Side-chain replacements in a nanobody against a bacterial Smr domain-containing protein

Target, the Smr domain-containing protein (possibly a single domain of it): MKPNIISIDLHIEKIAKGYRSFAPADSLIYQLELFERTLQSNRFNKGKKIDFVHGSGKGTLRTELIKMLQQKFPGFIYEDAPFATYGYQGALRVTIR

Starting nanobody: QVQLVESGGRLVQTGGSLRLSCAASGDIPSIRSMGWFRQAPGKEREFVAAILLLLGTTYYADSVAGRFTISRDNAKNTVALQMNSLKPEDTAIYYCAARVFRDRGTFTYYWGQGTQVTVSS

Predicted complex (target, then binder):
């Protein structure tokens, strides 16, 4: 069966209608909540790949996504998603295991 | 719809430890995350720590990472903040906060009344 790769954009302006009123910690926590729920809801879809677009800023979101994977989803595989599609470290590809 | 009650704030000496507690009541299933903020006199309220209630994922401000630990007790609907290696700069009113999902892409904060932590030299 061919892998089905879904792309989810985690940029705060894409996922939160009220983002303009968010303090930086609010944005990060909201993004982490969405990431956690997405992985948890897909935990039985072994082999599924999901690309999480986090942007190329200071890397704070990317760092926290990786931390959560290591702490709460230690069996999942992750890598930077293809440069040609997302740019340098613009998205994190997670494989459900 | 959510009520939060903090406890545990007091005067402690530099280098000491303190455990804050926050009890939640009301619409508990709607809470997505809980956390702590603090506000020192003349300063803006700042984020301290959060715990995501789905899986217990934690996140800390850089200023407290390694010294503070947020945890939860699911049986009592409480969240605790264990504060070690306290410094005078940690002096503040500590507020418990809960984030509740409203609709697509929005949330509401509920706040406790605050508990005073004072760290003396």
């Amino acid at each position: 069966m061919k892998p089905n790769i879904i792309s989810i954009d985690l940029h705060i302006e894409k996922i939160a209608k009220g983002y303009r009123s968010f303090a930086p910690a609010d944005s990060l926590i909201y993004q982490l909540e969405l990431f956690e729920r997405t992985l948890q809801s897909n935990r039985f879809n072994k082999g599924k790949k999901i690309d999480f677009v986090h942007g190329s800023g200071k890397g704070t979101l990317r760092t926290e996504l990786i931390k959560m994977l290591q702490q709460k989803f230690p069996g999942f595989i992750y890598e930077d998603a293809p440069f040609a599609t997302y740019g340098y470290q613009g998205a994190l590809r997670v494989t459900i295991r | 719809q959510v009520q939060l009650v903090e406890s545990g704030g007091r005067l402690v000496q530099t280098g000491g430890s303190l455990r804050l507690s926050c009890a939640a009541s009301g619409d508990i299933p709607s809470i997505r995350s809980m956390g702590w903020f603090r506000q020192a006199p003349g300063k803006e309220r700042e984020f301290v720590a959060a715990i995501l209630l789905l899986l217990g994922t934690t996140y800390y401000a850089d200023s407290v990472a390694g010294r503070f630990t947020i945890s939860r007790d699911n049986a009592k609907n409480t969240v605790a903040l264990q504060m070690n290696s306290l410094k005078p700069e940690d002096t503040a009113i500590y507020y418990c906060a809960a984030r509740v999902f409203r609709d697509r892409g929005t949330f509401t904060y509920y706040w406790g009344q605050g508990t005073q932590v004072t760290v003396s030299s």

The site was mostly helical, with target L28, I29, L32 and M68 offering nonpolar surface beside the acidic D26, E33 and E36. Everything said here about structure and binding comes from computed models, not measurements. Nanobody numbering is sequential. Each candidate was built from and compared with the reference, the best design so far.

1. R99N + R104Y changed two CDR3 arginines, of which R99 lay against target I29 and R104 grazed K17. The result was a large predicted loss. No reliable complex emerged, so the cause was uncertain, but removing two positive charges may have suited this acidic site poorly.

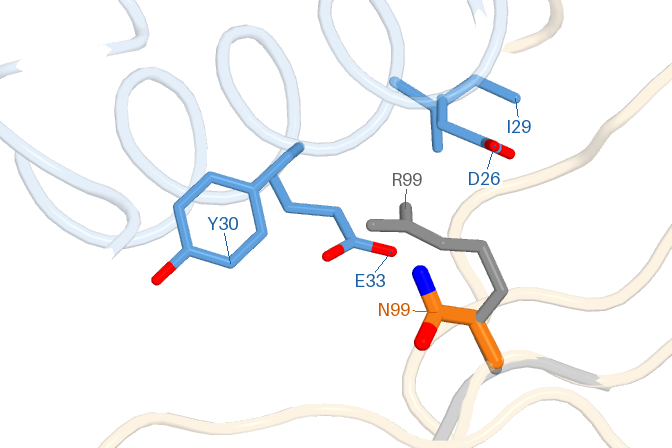
R99N overlaid on the reference pose near target D26, I29, Y30 and E33, with the old side chain gray, the new one orange and target residues blue. In every panel, a dashed line is a polar contact in that particular model; the text goes by what most predictions agree on, which may be fewer bonds.

2. L52D + Y109L replaced a CDR2 leucine nestled against target L32, E33 and E36, and a CDR3 tyrosine hydrogen-bonded to D26. Computed binding went down sharply, leaving no dependable pose. Aspartate would bring negative charge beside two glutamates, while leucine could not supply the tyrosine's hydrogen bond.

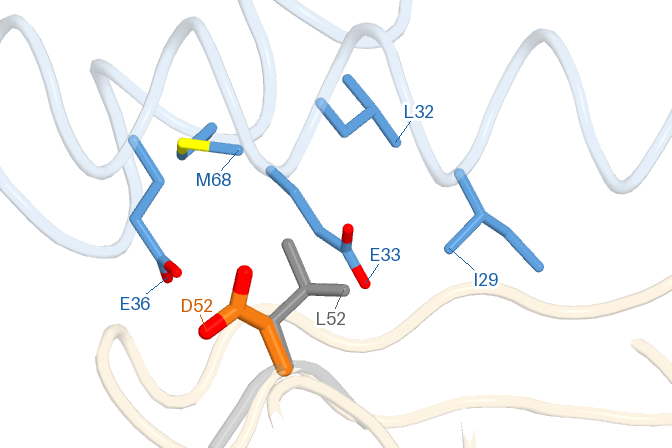
L52D overlaid on the reference pose near target L32, E33 and E36.

3. L52V + T106Y shortened the same leucine and enlarged a CDR3 threonine that had no persistent target contact. The pair was predicted to be severely damaging, and its placement was uncertain. Valine may have fallen short of target L32, although the tyrosine could also have interfered.

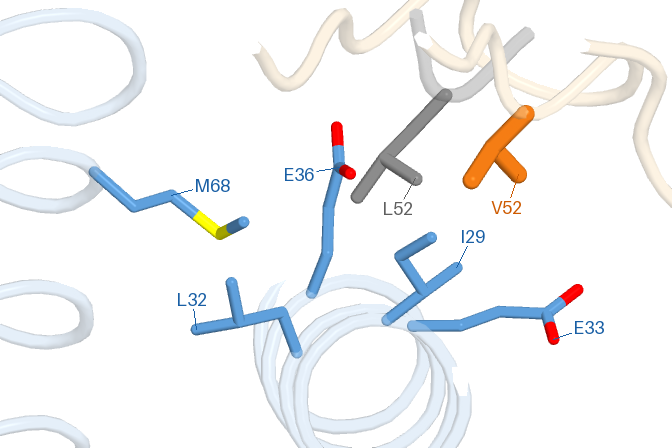
L52V beside target I29, L32, E33 and E36.

4. R32Q + L52Y neutralized a CDR1 arginine near the like-charged target R37 and put a ring in place of the leucine touching L32, E33 and E36. The calculation strongly disfavored it and found no convincing pose. Any relief of repulsion was perhaps outweighed by crowding from the tyrosine.

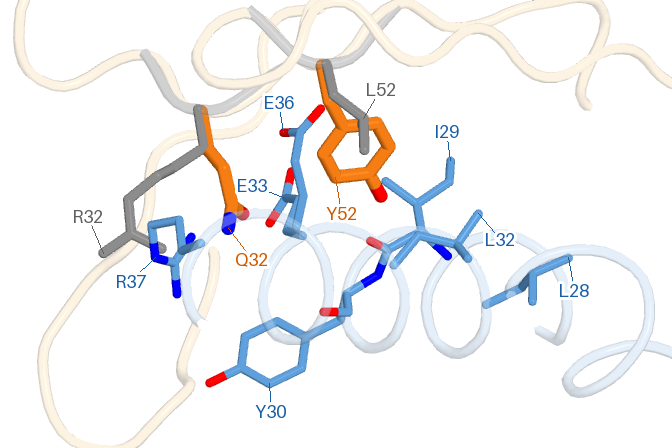
R32Q + L52Y overlaid on the reference pose near target L32, E33, E36 and R37.

5. L54F altered only the CDR2 leucine resting on target E36, R37 and Q40. It was computed to be highly unfavorable, with no trustworthy binding arrangement. Both side chains are hydrophobic, so the rigid ring's size or shape was the likely difficulty.

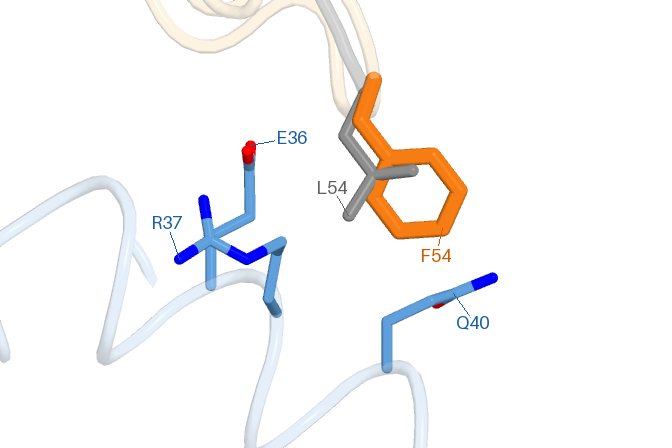
L54F overlaid on the reference pose beside target E36, R37 and Q40.

6. S33T + T108F changed a CDR1 serine hydrogen-bonded to target E33 and a CDR3 threonine without a steady contact. This gave a predicted gain and became the reference. The nanobody's T33 kept the hydrogen bond, as threonine retains a hydroxyl, while F108 made no lasting contact. The contacts did not reveal which replacement helped.

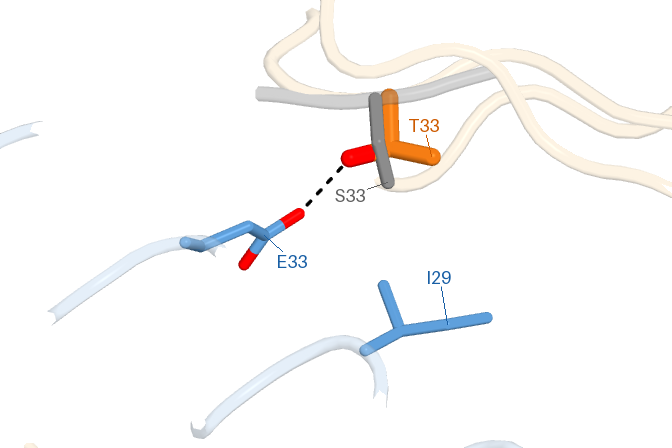
S33T beside target I29 and E33.

7. T57R + Y59G targeted two CDR2 residues: T57 hydrogen-bonded to target E36 and touched M68, and Y59 covered L28, L32 and E64. Computed binding fell steeply, and no pose was well defined. Glycine probably left nonpolar surface uncovered, and arginine may have been too long for the threonine's place.

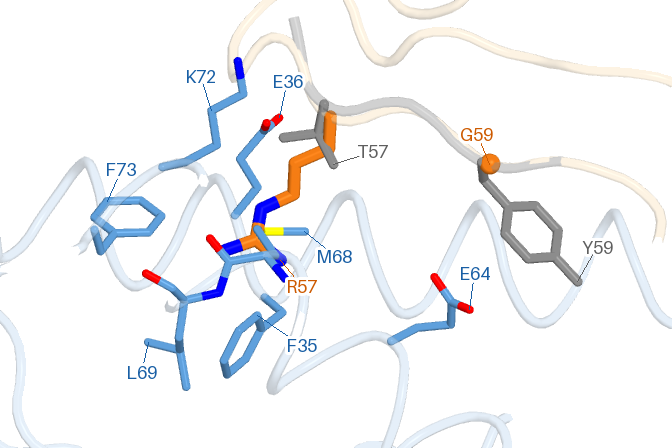
T57R + Y59G overlaid on the reference pose near target E36, E64, M68 and K72.

8. S30R replaced a CDR1 serine that had no regular contact with the target. It was predicted to be advantageous and was carried forward. R30 found no steady partner either, and nanobody F101 ceased to touch target Y30. Long-range attraction to the acidic site was possible, but the contacts offered no explanation.

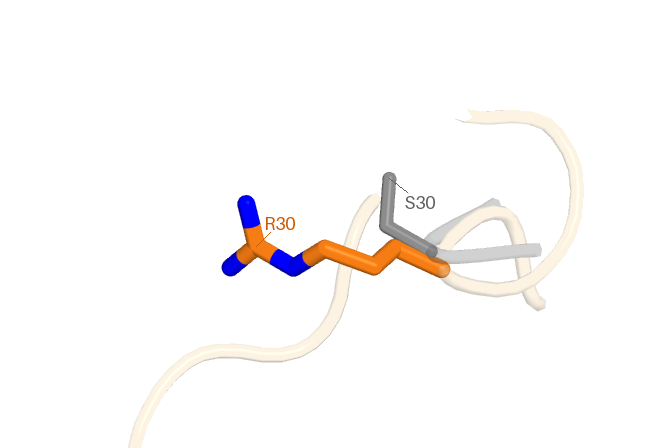
S30R, with no target residue close enough to be drawn.

9. R99G + G105D changed CDR3, where R99 now formed salt bridges with target D26 and E33, bonded to the D26 backbone and lay against I29. The G105 backbone hydrogen-bonded to target Y30. A large predicted loss followed. G99 had no stable contact, D105 only brushed target I15, A16, K17 and Y30, and nanobody T33 lost its hydrogen bond. Losing the arginine's charge pairing plausibly contributed.

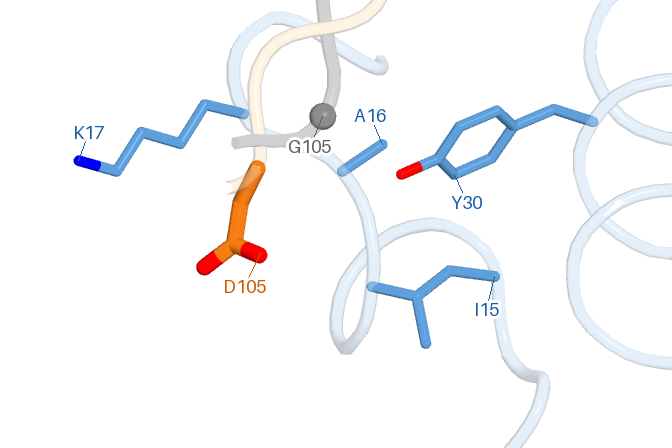
G105D near target I15, A16, K17 and Y30.

10. F101G + R104G removed two CDR3 side chains, of which F101 had no steady contact and R104 skimmed target K17 and Y30. Computed binding went up, making this the reference. Neither glycine held onto the target, but nanobody F107 gained contact with I29 and Y30, while R99 let go of D26 and I29. A less bulky, more flexible loop may have let F107 settle closer.

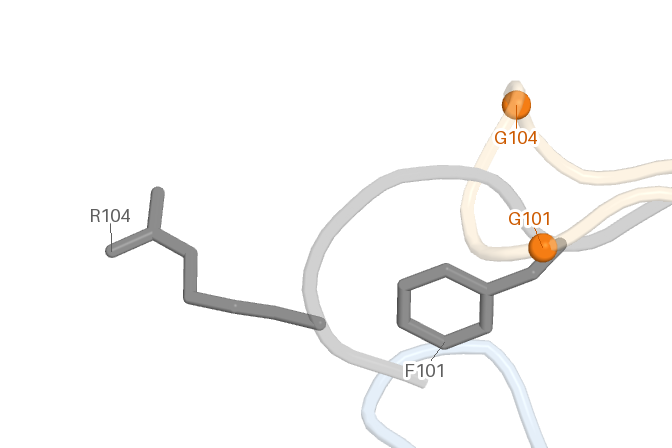
F101G + R104G with the old binder overlaid on the new pose and no target residue close enough to be drawn.

11. L52Y + F108L exchanged the leucine on target L32, E33 and E36 and the phenylalanine that by now touched I29. The pair was computed to be very unfavorable. The nanobody shifted: Y52 hydrogen-bonded to target D26 and lay against it and I29, L108 had no consistent contact, and framework F47 and CDR2 A50 both left I29. The tyrosine apparently did not fit the leucine's place.

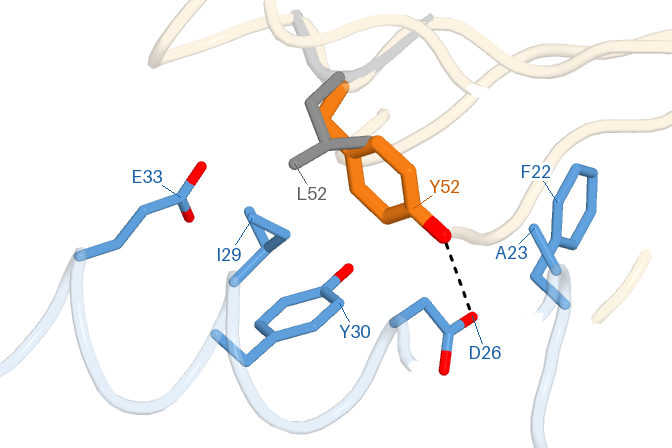
L52Y near target D26, I29 and E33, with the old binder overlaid on the new pose.

12. Y59W + F108V enlarged the ring on target L28 and E64 and shrank the side chain on I29. The calculation heavily disfavored this candidate, which had no reliable pose. Crowding by tryptophan or poorer coverage by valine could each have been responsible.

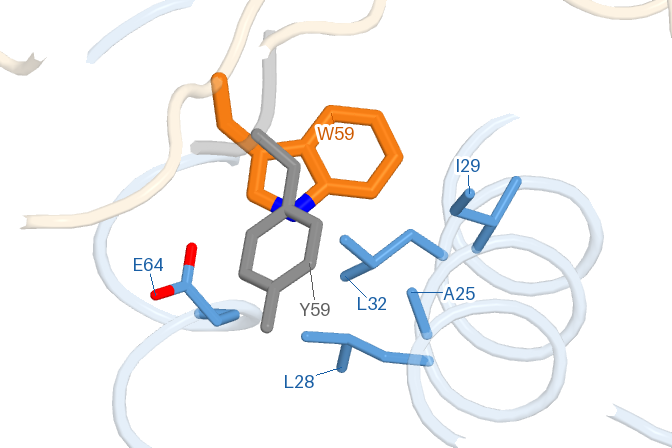
Y59W beside target L28, I29, L32 and E64.

13. T33E + F107M replaced the threonine that touched target I29 and bonded to E33, along with the ring spanning F22, D26, I29 and Y30. It was predicted to be badly damaging, and no clear complex formed. The new glutamate would probably repel target E33, and methionine lacks the flat face suited to aromatic neighbors.

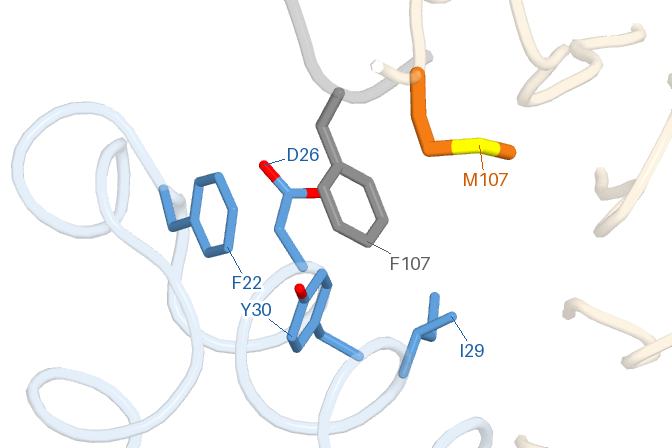
F107M overlaid on the reference pose among target F22, D26, I29 and Y30.

14. F107Y + F108D made polar replacements for both CDR3 phenylalanines touching target I29, of which F107 also reached F22, D26 and Y30. Computed binding dropped substantially. Y107 kept Y30 and hydrogen-bonded to target E33 and R37, but D108 had no steady contact and nanobody T33 lost its bond to E33. The new hydrogen bonds seemingly could not repay the lost hydrophobic packing.

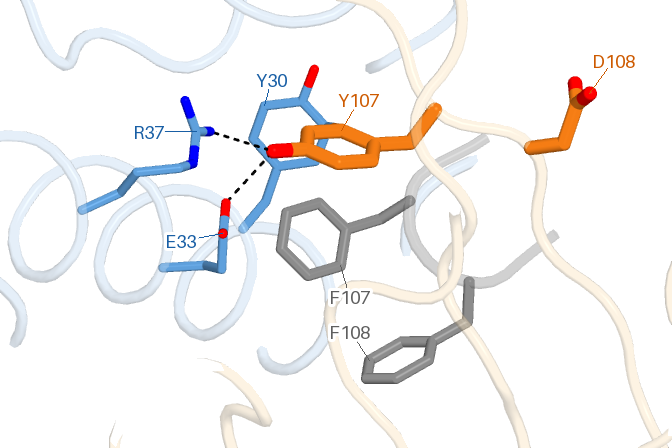
F107Y + F108D near target Y30, E33 and R37, with the old binder overlaid on the new pose.

15. T33I + L54G removed the hydroxyl bonded to target E33 and the side chain lying on E36, R37 and Q40. The predicted loss was large, with no credible pose. Isoleucine cannot make that hydrogen bond and glycine offers no side chain to pack, so either could have mattered.

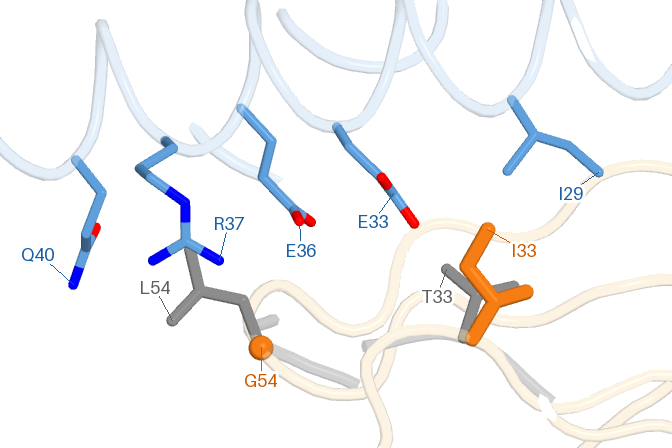
T33I + L54G overlaid on the reference pose near target I29, E33, E36, R37 and Q40.

16. L52I + G105L moved the branch point of the residue on target L32, E33 and E36, and enlarged a CDR3 glycine that no longer had a steady contact. The combination was computed to be strongly unfavorable and gave no settled pose. Even leucine's isomer may have fitted poorly, though the added loop bulk was another possible cause.

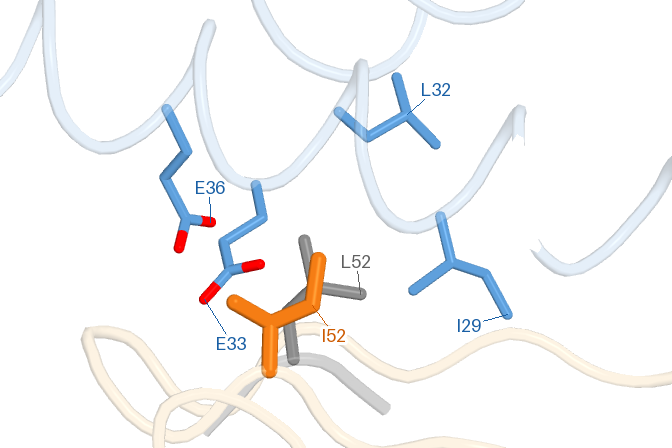
L52I beside target I29, L32, E33 and E36.

17. G105D alone put an acid on that same uninvolved glycine. It was predicted to be tolerated, with essentially no change, and the reference was kept. D105 merely grazed target S21. This suggested that R99G had driven the loss in candidate 9, although the loop had since changed.

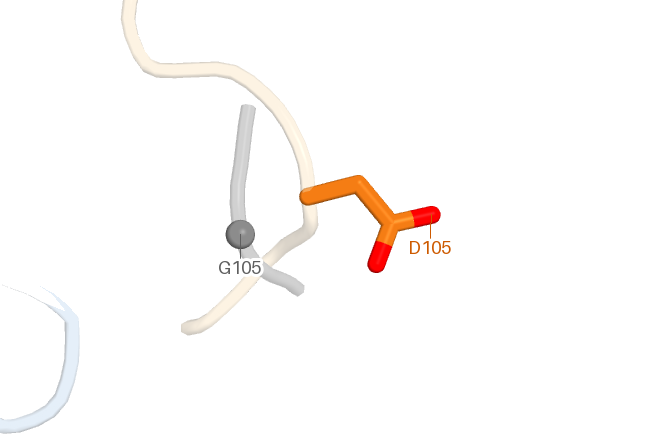
G105D, with no target residue close enough to be drawn.

18. L52F + T57V changed the leucine on target L32, E33 and E36 and the threonine that bonded to E36 and touched M68. Computed binding went far down. F52 met target I29, L32 and E33, while V57 touched M68 and K72 but lacked the hydrogen bond. Nanobody R99 regained D26, yet T33, A50 and F107 all lost I29, suggesting that the ring had displaced them.

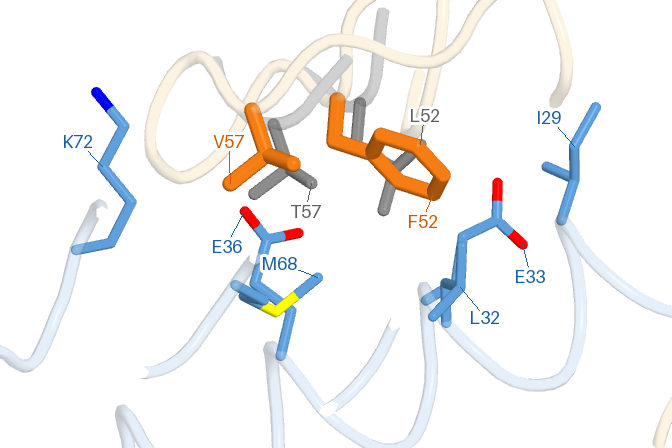
L52F + T57V near target I29, L32, E33, E36, M68 and K72.

19. L55K replaced the CDR2 leucine that lay against target E36, Q40, K72 and F73 and hydrogen-bonded through its backbone to K72. It was strongly disfavored by the calculation, with no dependable pose. Lysine probably packed less well against F73 and brought like charge toward K72.

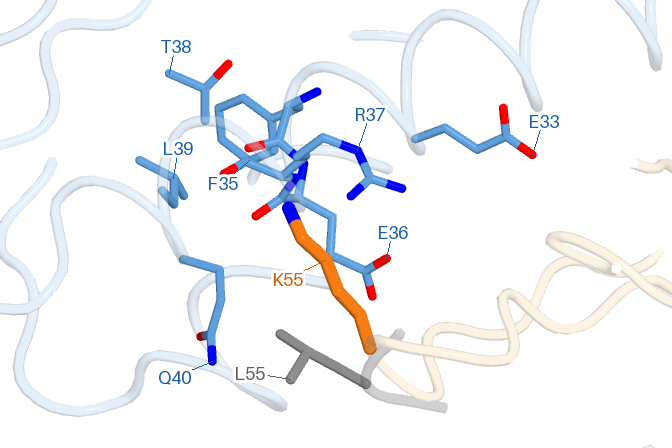
L55K overlaid on the reference pose near target E36, R37, L39 and Q40.

The best design was candidate 10, carrying S30R + S33T + F101G + R104G + T108F. It had a confidently modelled interface and a large predicted gain over the start.

Its sequence: QVQLVESGGRLVQTGGSLRLSCAASGDIPRIRTMGWFRQAPGKEREFVAAILLLLGTTYYADSVAGRFTISRDNAKNTVALQMNSLKPEDTAIYYCAARVGRDGGTFFYYWGQGTQVTVSS

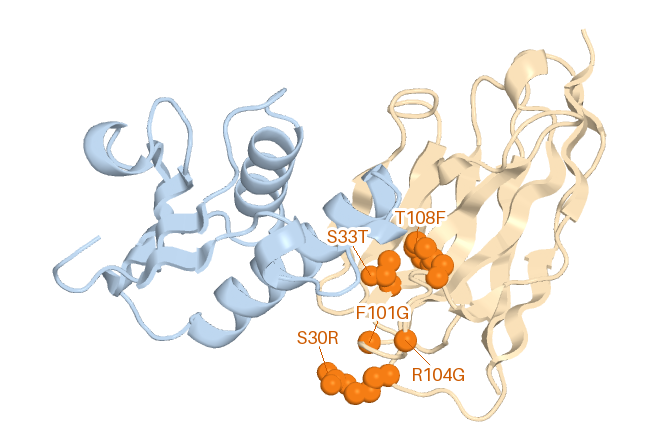
The final complex, with the target pale blue, the nanobody pale orange and side chains that differ from the start as orange spheres.

For this target, the predictions favored closely fitting leucines at nanobody positions 52, 54 and 55, along the helix bearing target L32, E36 and Q40. The evidence was most direct at 54 and 55, since position 52 was never changed alone. They also favored hydrophobic cover of target I29 by nanobody F47, A50, F107 and F108, and a tyrosine at 59 over target L28. The acidic residues were best met by threonine hydroxyls at nanobody 33 and 57, bonding to target E33 and E36, and by arginine at 99, paired with E33.

Away from these contacts, the calculations favored arginine at nanobody 30 and glycines together at 101 and 104, and accepted aspartate at 105. They argued against rings at 52 or 54, lysine at 55, acids facing target E33 or E36, and trading the packing around I29 for polar contacts.